Target, a winged helix family transcriptional regulator from Actinomycetes: MIKVQEISIDPSTRRAWRAGEEITLSRKEFDLVHALITRAGDIVTRDELMREVWHTSFWTSSKTIDVHLGWVRRKLGDDSRRPHLITTIRGKGLRFEKSSPAA

Starting binder, a 126-residue nanobody: QVQLVESGGGLVQAGGSLRLSCAASGNISSRYEVGWYRQTPGSQRELVATILIDRRTNAGNTNYVDSVKGRFTISGDNAKNTVYLQMSSLKPEDTAVYYCNLDPDMYGRRYDPDYWGQGTQVTVSS

Computed backbone of the complex, before any changes:
Amino acid sequence: MIKVQEISIDPSTRRAWRAGEEITLSRKEFDLVHALITRAGDIVTRDELMREVWHTSFWTSSKTIDVHLGWVRRKLGDDSRRPHLITTIRGKGLRFEKSSPAA
Amino acid sequence: QVQLVESGGGLVQAGGSLRLSCAASGNISSRYEVGWYRQTPGSQRELVATILIDRRTNAGNTNYVDSVKGRFTISGDNAKNTVYLQMSSLKPEDTAVYYCNLDPDMYGRRYDPDYWGQGTQVTVSS
């Protein structure tokens, strides 16, 4: 069980919860969250995400990351304009925040 | 092993419709995800739509990229192990080779491969 802020995941069962309530993630959505939350506080590059979640690096457009991020944000309750869970670091990658930013 | 066969591609005028099929055969689990991707020459494959199939509940959760929302519909026929992409209001920019991708059982091992079909050409004339 990995927990950061209100989000918990269990990699062995591939289940996820938001504030104690179970949420349903697709395979790619779970793998995206898993890759980020295990490295909470660190930037995970787009190349790393393509390799780890989509298992390819050059044939599939990395825009699929942004599409899935949008879907993930809705399911996790993360505001796409001012996110508290997953931050886009322009030109570098994505970061799962260890704690919510100051209001 | 899973094999995927796409069909239904062809030449169609702008504003027209096509239905693509992705027929899956082999050892398919009760829960899996199918995605439609498309590719133009010189570009990478881009996601179009996904459906998460659960044959036990007969559920099919769908997602679409913004550029096809309201025009394309992804659906499944569990009895035939077939996923469809109904394409309506087609535009010349929808011209591409369309591939289906099957991501097997969500609880499978991390290194289990995705499966891809060989693709079907869709050409939308202006």

The site was largely helical, with a loop around target residues 55–61. The nanobody's framework lay along that loop and against the target's V67 and W71. Its CDR3 formed salt bridges with the target's R27, K28 and E52 and also reached R14, S26 and H34. Residues are numbered sequentially along each chain, not by an antibody scheme. All structures and binding effects here were computed, not measured.

## Mutant 1: Y107R

Y107R diminished predicted binding. The CDR3 tyrosine had only grazed the target's T13 and R14, yet with arginine the binder could not be placed reliably. A positive charge near R14 may have been unwelcome.

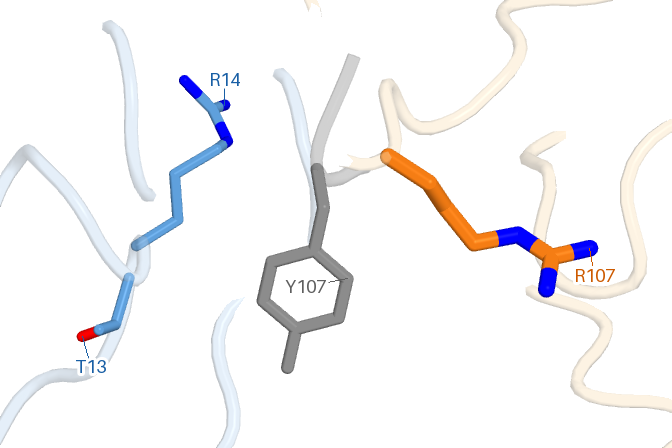
Y107R overlaid on the parent pose near target T13 and R14, with the old side chain gray, the new one orange and target residues blue. The close-ups each come from a single predicted structure, whose polar contacts are dashed; a bond that most other predictions lack is treated as absent in the text.

## Mutant 2: D105E

In the model, D105E left the binder about as good at binding as its parent. Either acid at this CDR3 position merely brushed the target's R27. Binder Y111 gained packing on target H55, while binder M106 and R110 lost polar contacts, perhaps an even trade. The parent sequence was kept.

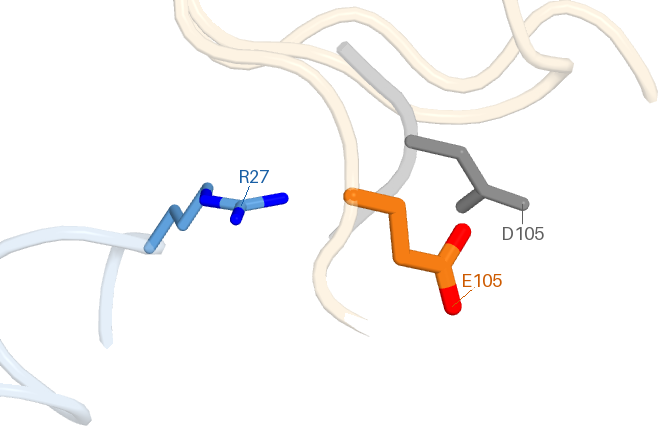
D105E beside target R27.

## Mutant 3: L52D and D103S

L52D with D103S was predicted to be strongly affinity-enhancing, and this mutant became the parent sequence. In CDR2, the leucine had hardly reached the target's S26, whereas aspartate packed against it. In CDR3, serine replaced salt bridges to target R27 and K28 with a hydrogen bond to K28. Binder E33 also gained hydrogen bonds to the backbone of those residues. A better polar fit to this stretch could explain the gain, but neither mutation can be credited alone.

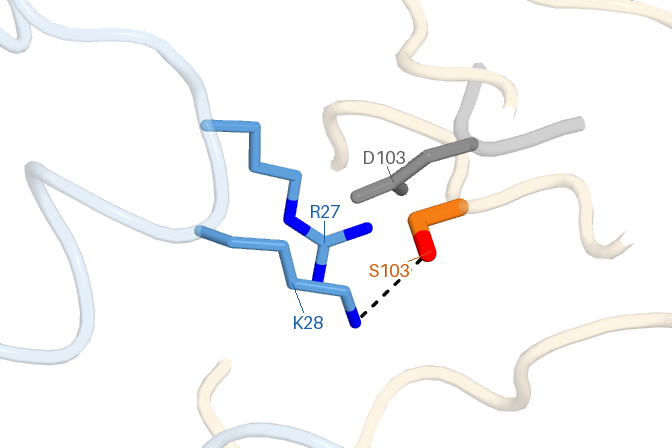
D103S with target R27 and K28.

## Mutant 4: E33W and T50G

Introduced together, E33W and T50G severely compromised computed affinity, leaving no dependable pose. E33, in CDR1, had packed on the target's R27 and K28 and hydrogen-bonded to their backbone, a space tryptophan may have overfilled. T50, in CDR2, had only skimmed target H68 and W71, but glycine could have loosened the binder's own structure.

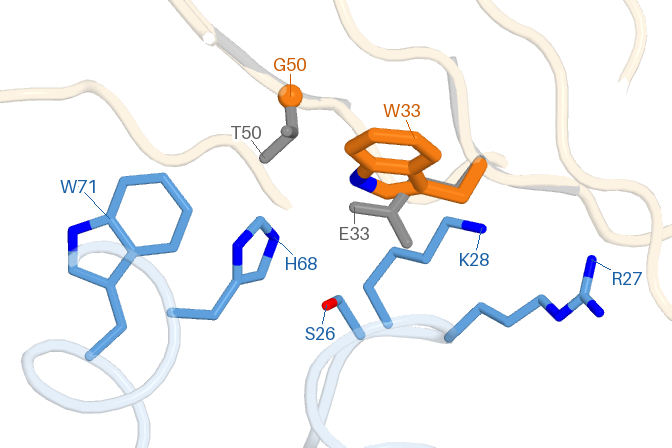
E33W and T50G overlaid on the parent pose, with target S26, R27, K28, H68 and W71.

## Mutant 5: R31M, E33T and S103D

The mutant carrying R31M, E33T and S103D was expected to bind more tightly, and all three mutations were carried forward. In CDR1, M31 packed on the target's R27 where arginine had bonded to the L25 backbone. T33 kept the packing on target K28 without the glutamate's backbone bonds. The restored D103 formed a salt bridge with K28 and a hydrogen bond to target H55.

The pose also shifted, and binder D52 now hydrogen-bonded to the target's R27 backbone. These gains apparently outweighed losses such as binder D114's salt bridge with K28, though the mutations' separate contributions were unresolved.

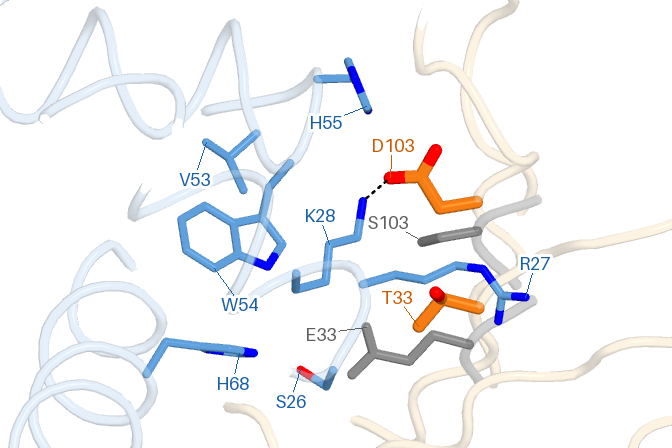
E33T and S103D among target S26–K28, V53–H55 and H68.

## Mutant 6: D105E

On this parent, D105E enhanced predicted binding and was retained. The aspartate had sat at the fringe of the target's R14, while the longer glutamate packed on target H55. Binder M31 and I53 lost contacts with target R27. The same mutation had been neutral earlier, so its extra reach probably became useful only in the shifted pose.

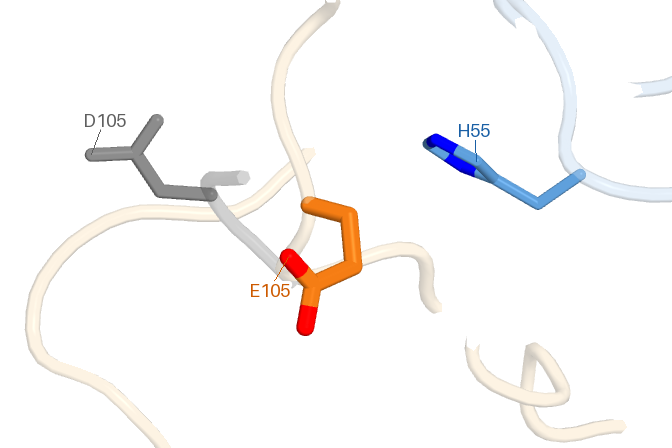
D105E near target H55, with the old binder overlaid on the new pose.

## Mutant 7: Y107G and Y111D

Y107G and Y111D left the modelled binder far worse at binding, and the parent sequence stood. Y107 had by now become a major contact: it packed on the target's D31, H34, A35 and E52, hydrogen-bonded to R39, and bonded through its backbone to D31. Glycine retained only a glancing contact with target H55. Y111, also in CDR3, had been marginal, and aspartate there made no lasting contact. Losing the ring at 107 was the likelier cause, although it was not isolated.

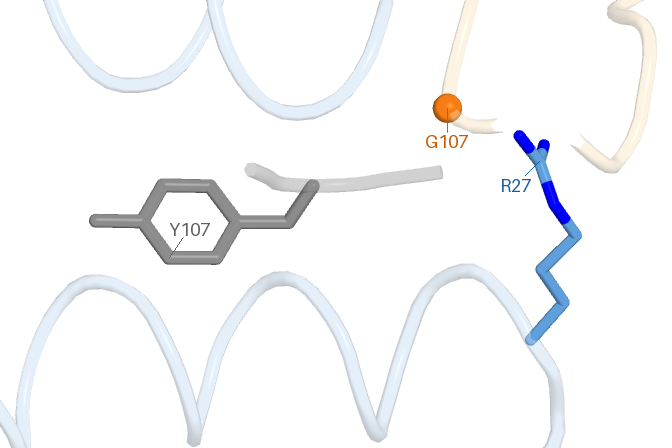
Y107G with target R27, the old binder overlaid on the new pose.

## Mutant 8: Y107D and D114Y

Y107D with D114Y was computed to be strongly affinity-reducing. Neither new CDR3 residue held on to the target. Aspartate lacked the tyrosine's broad surface and may have been repelled by target D31 and E52, while D114 had only skirted target W54–T56. Framework R45 also lost its grip on the target's W59, suggesting a disturbance beyond the mutated loop.

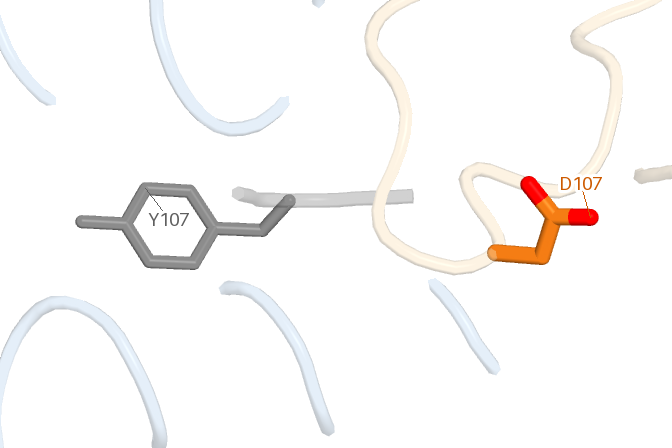
Y107D, with the old binder overlaid on the new pose and no target residue close enough to draw.

## Mutant 9: E105N

E105N gave a much lower predicted affinity. Packing on the target's H55 gave way to a bond from the asparagine's backbone to target R27. Binder D103 also lost its packing on H55, and binder T33 its packing on target K28. Asparagine is shorter and uncharged, so both reach and charge may have mattered.

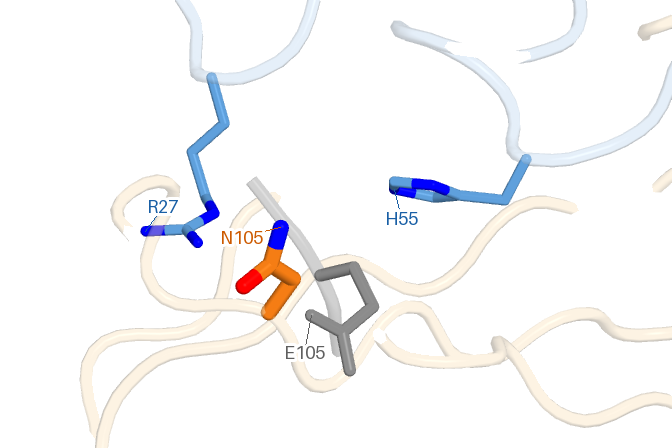
E105N with target R27 and H55.

## Mutant 10: D52W and D103W

With D52W and D103W, the binder was expected to bind far more weakly than its parent and had no trustworthy pose. D52 had fitted against the target's S26 and R27, and D103 against K28 and H55. Tryptophans removed both charges and added bulk that these polar sites probably could not accommodate.

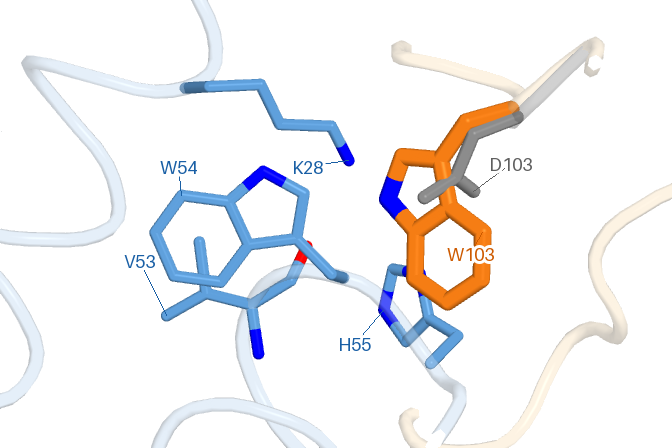
D103W overlaid on the parent pose, with target K28, V53, W54 and H55.

## Mutant 11: D52L, Y111S and D112N

D52L, Y111S and D112N together sharply diminished predicted binding, and the pose became uncertain. Y111 and D112 had been peripheral CDR3 contacts near the target's H55, so suspicion fell on leucine, which could not accept D52's hydrogen bond from the target's R27 backbone. The starting binder had docked with leucine here, so any dependence on aspartate presumably came with the later sequence and pose.

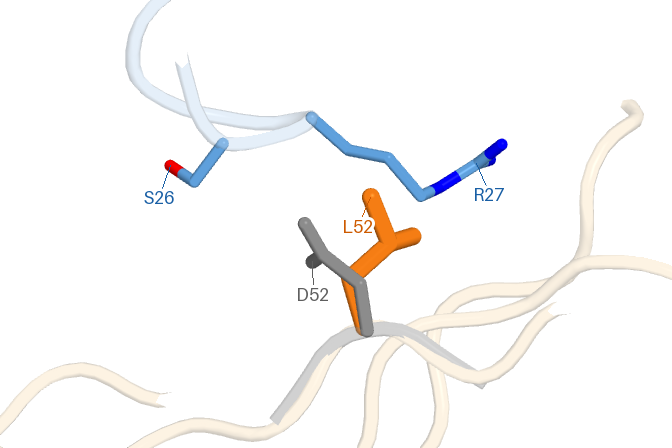
D52L overlaid on the parent pose, with target S26 and R27.

## Mutant 12: D52Y and Y107T

In the model, D52Y and Y107T made a much poorer binder, with no convincing placement. Tyrosine put a large ring where the small acid had met the target's S26 and R27. Threonine was probably too short to span the target surface from D31 to R39 and E52. Either change could have been responsible.

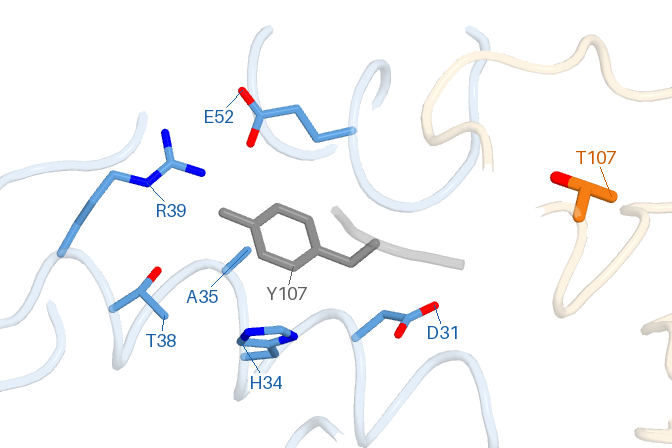
Y107T overlaid on the parent pose, with target D31, H34, A35, T38, R39 and E52.

## Mutant 13: M106T and P113S

M106T with P113S was predicted to be affinity-enhancing, giving a new parent sequence. Threonine preserved the methionine's packing on the target's R14 and added a hydrogen bond from its backbone to target H55. S113 just reached H55, where proline had made no persistent contact. The pair may have let CDR3 settle more closely, but their effects were not separated.

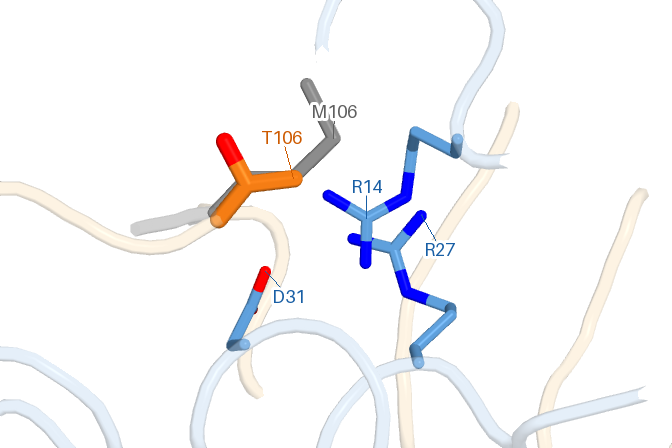
M106T with target R14, R27 and D31.

## Mutant 14: D52W

Introduced alone, D52W greatly compromised computed affinity, and no reliable pose remained. This isolated a position previously changed only alongside others. Aspartate had packed on the target's S26 and R27 and bonded to the R27 backbone. Tryptophan could not accept that bond and probably crowded the site.

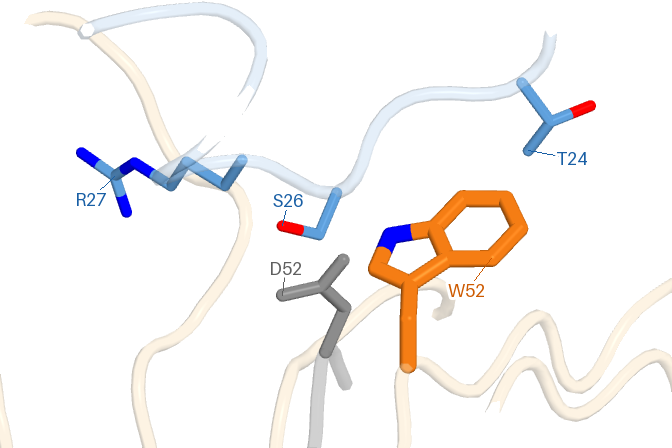
D52W overlaid on the parent pose, with target T24, S26 and R27.

## Mutant 15: Y107R and Y111N

The Y107R and Y111N mutant was expected to bind less well than its parent. Neither new residue kept a stable contact, so the tyrosine's packing around target D31 and H34 and its bond to R39 disappeared. Binder T106 also let go of target R14 and H55. New contacts, including binder E105 on R14, apparently did not compensate.

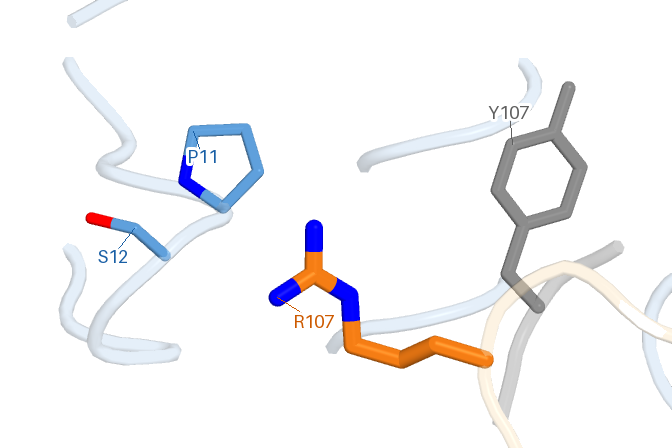
Y107R near target P11 and S12, with the old binder overlaid on the new pose.

## Mutant 16: Y32E and R110T

Y32E with R110T greatly diminished predicted binding, and the parent sequence was kept. In CDR1, E32 bonded through its backbone to the target's R27, which tyrosine had only brushed. In CDR3, T110 lost the arginine's faint contact with target R51 and H55. Those small changes hardly explained the drop, but binder D103, P104 and T106 all lost contacts too, hinting that CDR3 had been displaced.

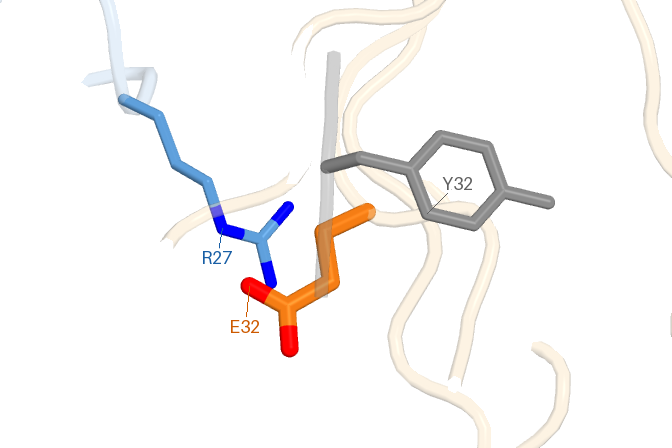
Y32E beside target R27.

## What the target wants

The best design was mutant 13: QVQLVESGGGLVQAGGSLRLSCAASGNISSMYTVGWYRQTPGSQRELVATIDIDRRTNAGNTNYVDSVKGRFTISGDNAKNTVYLQMSSLKPEDTAVYYCNLDPETYGRRYDSDYWGQGTQVTVSS

It carried R31M, E33T, L52D, D105E, M106T and P113S, with D103 restored. It was predicted to bind far better than the starting nanobody, with a confidently modelled interface.

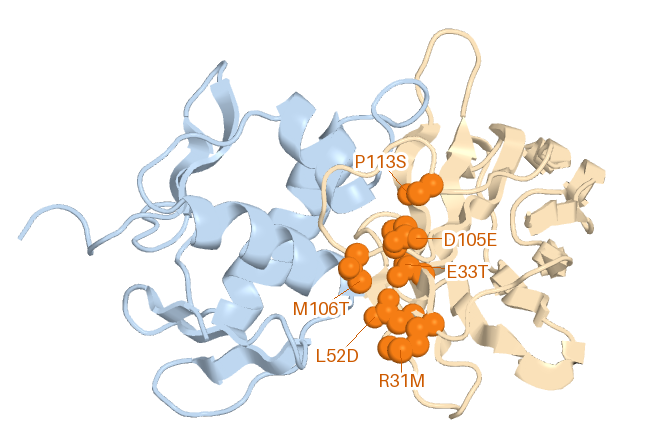
The final complex, with the target pale blue, the binder pale orange and side chains that differ from the start as orange spheres.

The predictions favored compact polar binder residues against the target's S26–K28 stretch: aspartate at 52 for the R27 backbone, threonine at 33, and aspartate at 103 for K28 and H55. In the final pose they also favored glutamate at 105, threonine at 106 paired with serine at 113, and tyrosine at 107 across target D31, H34, A35, R39 and E52. The unmutated framework supplied the rest, with binder Y37, Q44, R45 and W116 on the target's F58–S61 loop and binder L47, N63 and V65 on target V67 and W71.

The predictions disfavored tryptophan at binder position 52 and asparagine at 105, each tested alone. Mutants with tryptophan at 33 or 103, leucine or tyrosine in place of D52, any tested replacement of Y107, or Y32E with R110T also fared worse, though most of that evidence came from combined mutations.